# Reshaping a minibinder against Oscillibacter PTS sugar transporter subunit IIA

The target is PTS sugar transporter subunit IIA from Oscillibacter.

Target sequence: MKEQIPKFTHFLKGKAAAVSDSDILEKKNIVLNCKSVAPEEAIRACGKLMLESGYIEDGYIQAMLERDSGDSAAVGSHVAIPHGTKDSLEFIQRTGVAVMTYPDGIQWDGRVVRLVIGIASKGEEHLELLNRIVEMIQSEEDTDALVDNATEEELYRQLNG

Starting binder: MEMSESEKKEKIKKRIEKLEEQLKNYLEIVKSELKQELESKEFDIEKIKIILKSAKEKMEKMIDQALEEIEEDLQ

All structures and binding effects here are predicted by computation, not measured.

## S to E at position 32, D to E at position 44

What happens when both positions become glutamate? The binder's S32 hydrogen-bonds to the target's R67 and D71, while its D44 grazes the target's K86.

Predicted binding is far weaker, so the starting design remains the reference, the best so far. The variant cannot be placed reliably on the target. A longer, acidic residue may sit badly beside the target's D71, but this step cannot separate the swaps.

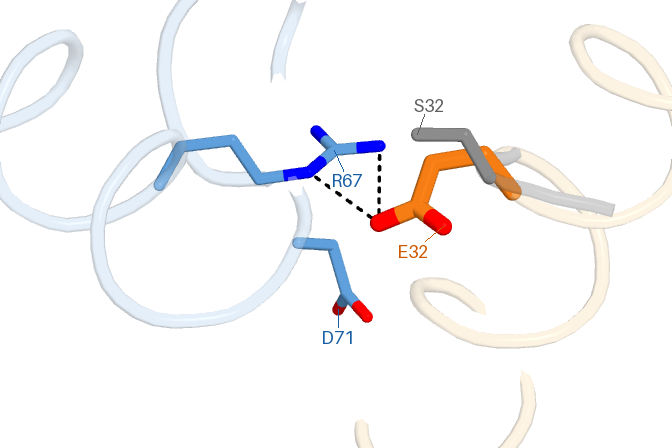
S to E at position 32 near the target's R67 and D71, with the old side chain gray, the new one orange and target residues blue. Dashes in these pictures mark polar contacts in a single prediction; the text counts only contacts that most of the models share.

## K to Y at position 47

How does tyrosine fare in place of the binder's K47, which has no lasting target contact?

The variant is expected to be a stronger binder and becomes the reference. Y47 hydrogen-bonds to the backbone of the target's G123 and rests against G123 and L127, while the binder's I50 now meets the target's E124. Tyrosine probably suits this patch because its ring covers nonpolar surface while its hydroxyl can reach a polar partner.

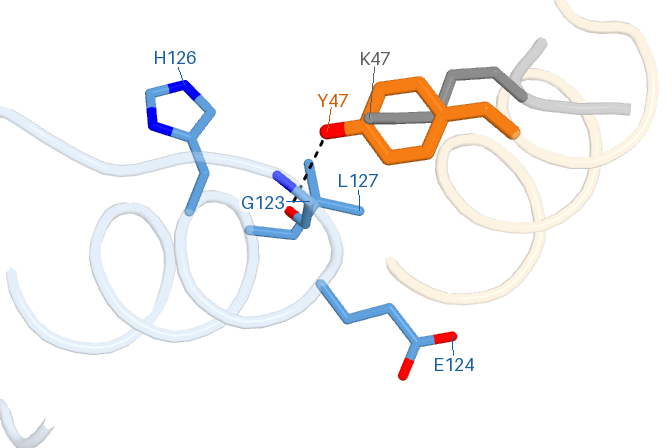
K to Y at position 47, with the target's G123, E124, H126 and L127.

## D to Y at position 44

What does tyrosine do in the binder's loop, where D44 now makes no steady contact?

Predicted binding weakens, and D44 stays. Y44 only brushes the target's K86, so the contacts do not explain the loss.

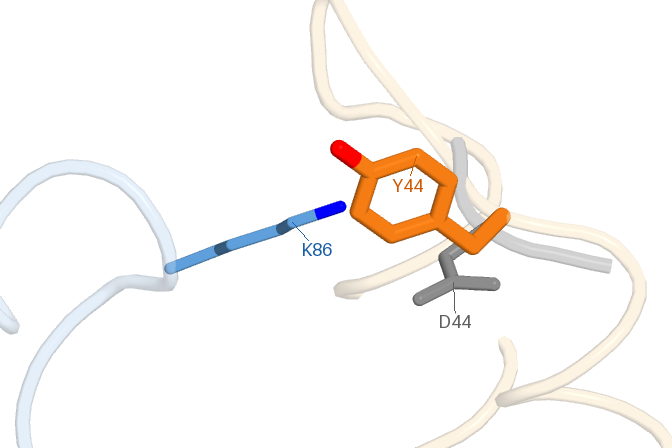
D to Y at position 44, beside the target's K86.

## Y to D at position 26, E to F at position 33

What if an aromatic and an acidic position trade character? The binder's Y26 hydrogen-bonds to the target's N131 and lies against N131 and V134. Its E33 forms a salt bridge with the target's R67, hydrogen-bonds to H83 and H126, and touches L130.

This design is expected to be a much weaker binder and is dropped. No dependable bound structure emerges. Aspartate lacks tyrosine's reach and phenylalanine lacks glutamate's polar bonds, so either swap could be responsible.

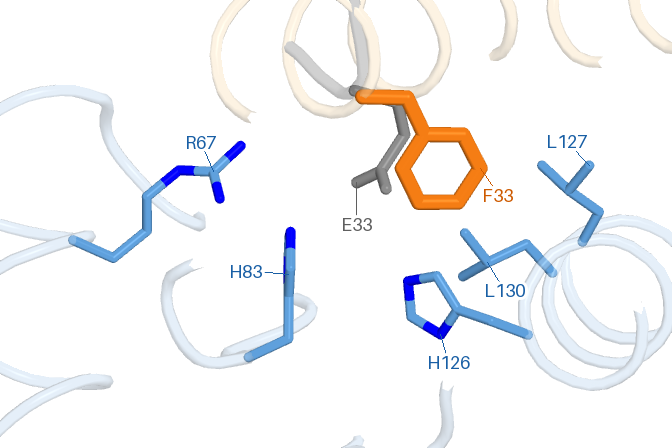
E to F at position 33, among the target's R67, H83, H126, L127 and L130.

## Q to N at position 36, I to L at position 50

Do two conservative swaps matter? The binder's Q36 touches the target's R67 and T85 and hydrogen-bonds to the K86 backbone. Its I50 touches the target's E124.

Predicted binding is stronger, and both swaps join the reference. N36 keeps the same contacts, while L50 also reaches the target's L127. That nonpolar contact may help, though neither swap is tested alone.

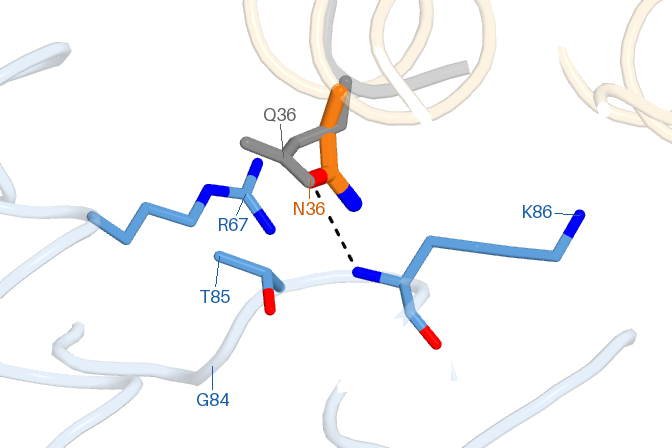
Q to N at position 36, with the target's R67, G84, T85 and K86.

## E to K at position 42

What follows from reversing the charge of the binder's E42, whose backbone hydrogen-bonds to the target's K86?

Predicted binding is essentially unchanged, and the reference stands. K42 keeps the bond, presumably because it does not involve the side chain.

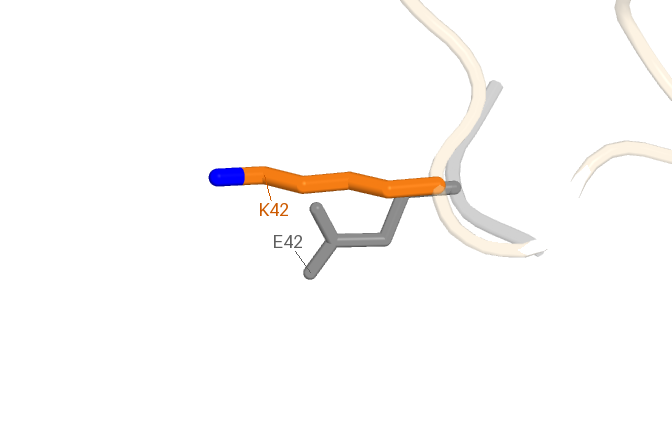
E to K at position 42, with no target residue close enough to draw.

## M to Q at position 62

How does a polar residue compare with the binder's M62, which just skims the target's V134?

Predicted binding is about the same, so M62 stays in the reference. Q62 touches V134 just as lightly, probably too little for its chemistry to count.

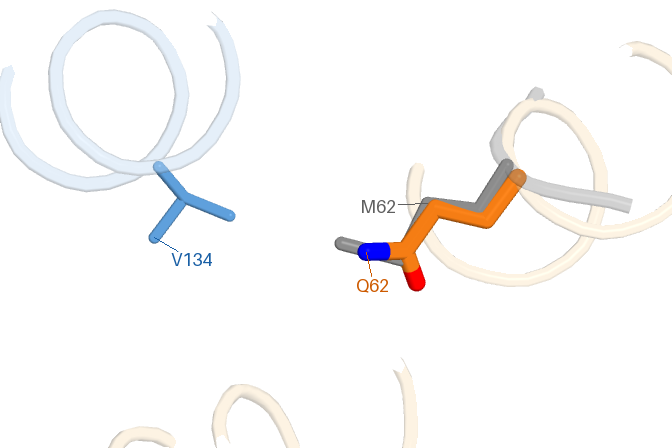
M to Q at position 62, near the target's V134.

## Y to V at position 26, E to W at position 42

What comes of shrinking one residue and enlarging another? The binder's Y26 engages the target's N131 and V134, and its E42 makes the backbone bond to the target's K86.

Predicted binding is much weaker, and both swaps are discarded. V26 loses N131 and hardly reaches V134. W42 keeps the backbone bond, and the binder's K18 and E21 gain contacts elsewhere. Losing tyrosine is the likelier cause, although tryptophan is not tested alone.

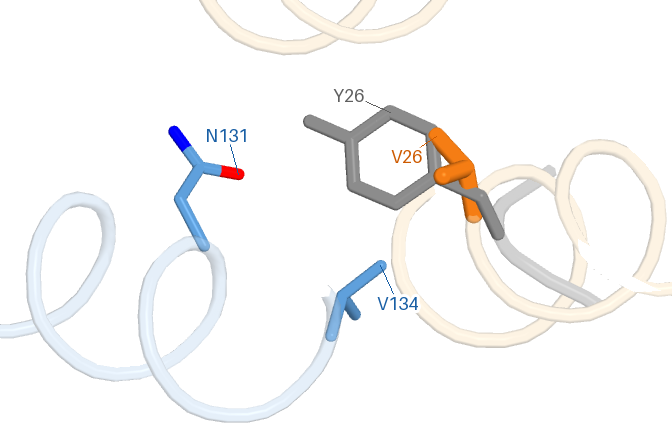
Y to V at position 26, facing the target's N131 and V134.

## K to F at position 58

What if phenylalanine replaces the binder's K58, which touches the target's N131 and forms a salt bridge with E135?

The result is expected to be a stronger binder and becomes the reference. F58 lies across the target's N131, V134 and E135. Covering this stretch of helix, including the nonpolar valine, seems worth more than the salt bridge, whose charges water can also satisfy.

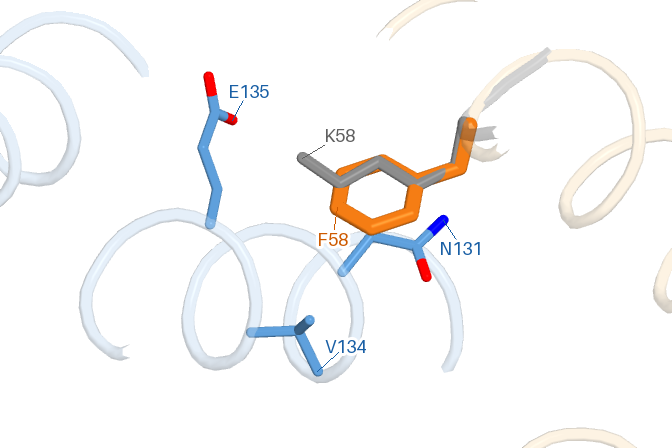
K to F at position 58, with the target's N131, V134 and E135.

## M to I at position 59

Does a branched side chain make a difference at the binder's M59, which has no regular target contact?

Predicted binding holds about level, and M59 is kept. I59 makes no steady contact either, which probably explains the indifference.

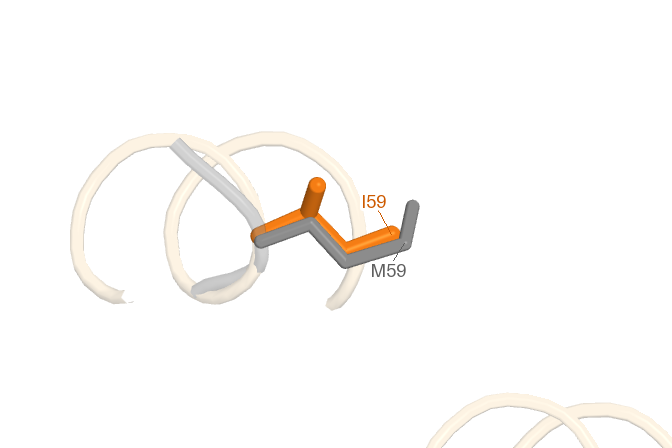
M to I at position 59, with no target residue near enough to show.

## S to N at position 54, M to Q at position 62

How do two amides work together? The binder's S54 touches the target's L127 and hydrogen-bonds to N131, while its M62 now has no lasting contact.

Predicted binding strengthens, and the pair enters the reference. N54 keeps serine's partners, and Q62 grazes the target's E135 and Q138. The binder's K18 gains contacts with the target's Q138, S139 and D142, while some packing against N131 and D71 is lost.

Since Q62 alone made little difference earlier, a better fit by N54 is plausible. That test preceded F58, however, so the credit remains uncertain.

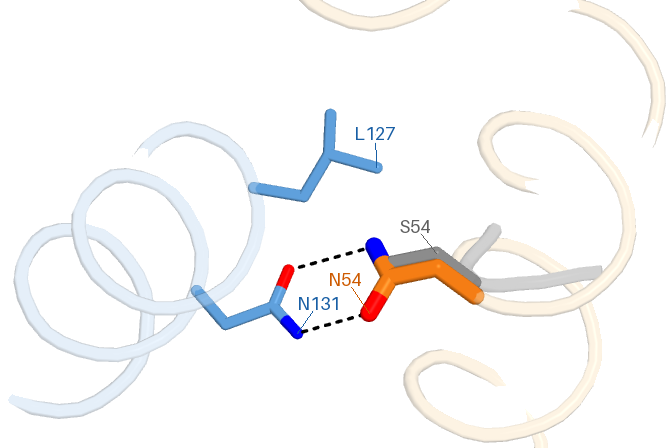
S to N at position 54, with the target's L127 and N131.

## F to W at position 43

What does a larger ring do at the binder's F43, which lightly touches the target's K86?

Predicted binding is similar, leaving the reference as it is. W43 also just skims K86, so its extra surface apparently goes unused.

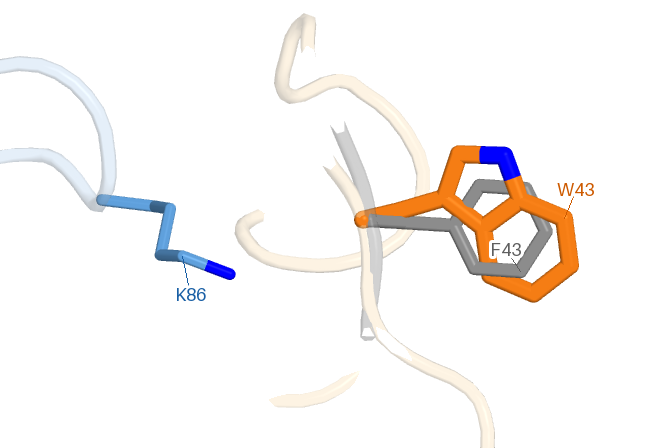
F to W at position 43, near the target's K86.

## Y to L at position 26, N to D at position 54

What happens when both neighbors of the target's N131 change? The binder's Y26 and N54 each hydrogen-bond to it, and they touch the target's V134 and L127, respectively.

The variant is expected to be a far weaker binder and is set aside. L26 loses the hydrogen bond and only brushes N131 and V134, while D54 keeps its contacts. The binder's Q22 loses a backbone bond to the target's Q138, and its K35 gains one to the target's G70.

Every design lacking Y26 has dropped sharply, suggesting that its ring and hydroxyl matter, though each carries a second swap.

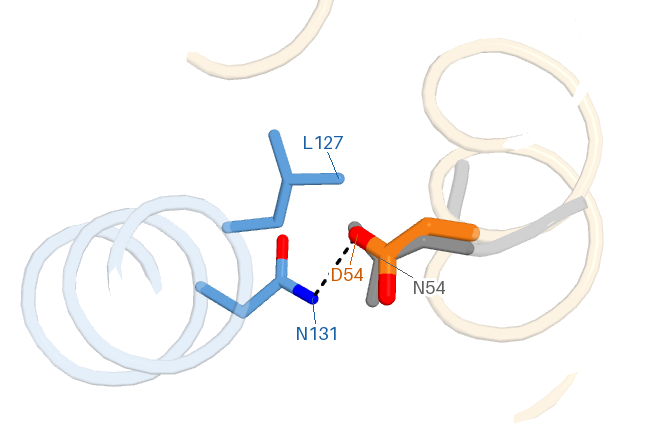
N to D at position 54, with the target's L127 and N131.

## E to H at position 33

How does histidine compare with the binder's E33, which pairs with the target's R67 and contacts H83, H126 and L130?

Predicted binding is weaker, so E33 remains. H33 still hydrogen-bonds to both target histidines and touches L130, but the salt bridge disappears and surrounding contacts shift. This site probably favors a negative charge, which the earlier phenylalanine also lacks.

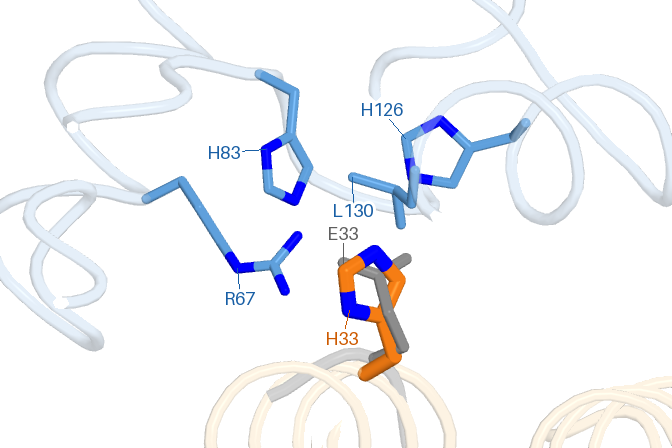
E to H at position 33, among the target's R67, H83, H126 and L130.

## N to H at position 36

And what of histidine at the binder's N36, which touches the target's R67, T85 and K86 and bonds to the K86 backbone?

Predicted binding hardly moves, and N36 stays. H36 preserves those contacts, though the binder's S40, K41 and Y47 each lose one. The position seems to accept several polar side chains.

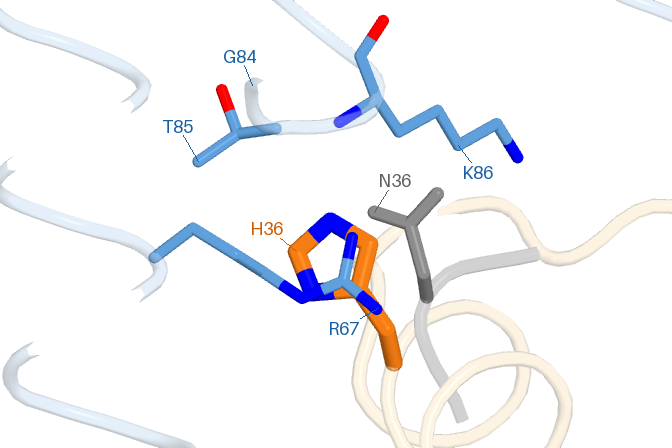
N to H at position 36, with the target's R67, G84, T85 and K86.

## E to M at position 28

What does methionine do in place of the binder's E28, which has no persistent target contact?

Predicted binding is comparable, and the swap is not kept. M28 reaches the target's R111, but this contact apparently adds little.

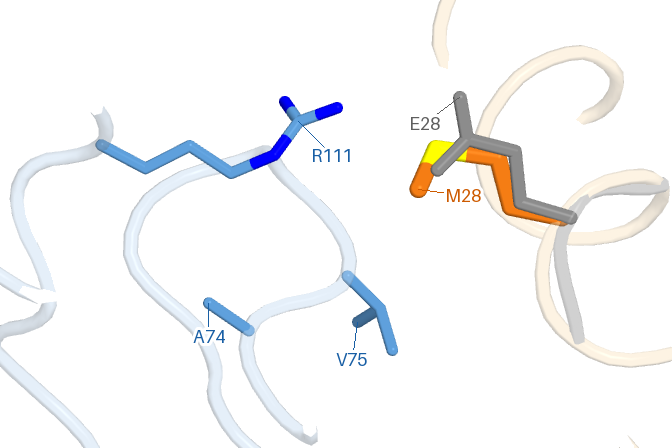
E to M at position 28, near the target's A74, V75 and R111.

## What this target wants

The best design carries N36, Y47, L50, N54, F58 and Q62. It is expected to be a much stronger binder than the start, and its interface is modelled with confidence.

Final binder: MEMSESEKKEKIKKRIEKLEEQLKNYLEIVKSELKNELESKEFDIEYIKLILKNAKEFMEKQIDQALEEIEEDLQ

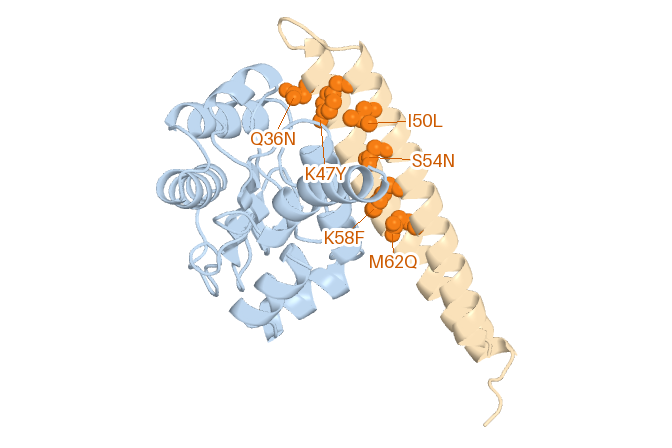
The final complex, with the target pale blue, the binder pale orange and changed side chains as orange spheres.

The predictions favor covering the target's surface from G123 to E135. The clearest gains come from aromatic rings on the binder: Y47 against the target's G123 and L127, and F58 over V134. The binder's nonpolar L50 and I51 also meet L127, while its Y26 and N54 hydrogen-bond to the target's N131.

On the binder's first helix, they favor acidic E33 beside the target's R67, H83 and H126, small polar S32 near D71, and a polar residue at 36 bonding to the K86 backbone. The binder's K18, E21, Q22, N25, I29 and E37 also carry the interface but are never varied.

The predictions argue against removing the charge at 33 or placing tyrosine at 44. On evidence from paired swaps only, they also discourage replacing Y26 or putting glutamate at 32. The single swaps tried at binder positions 28, 42, 43, 59 and 62 offer little either way.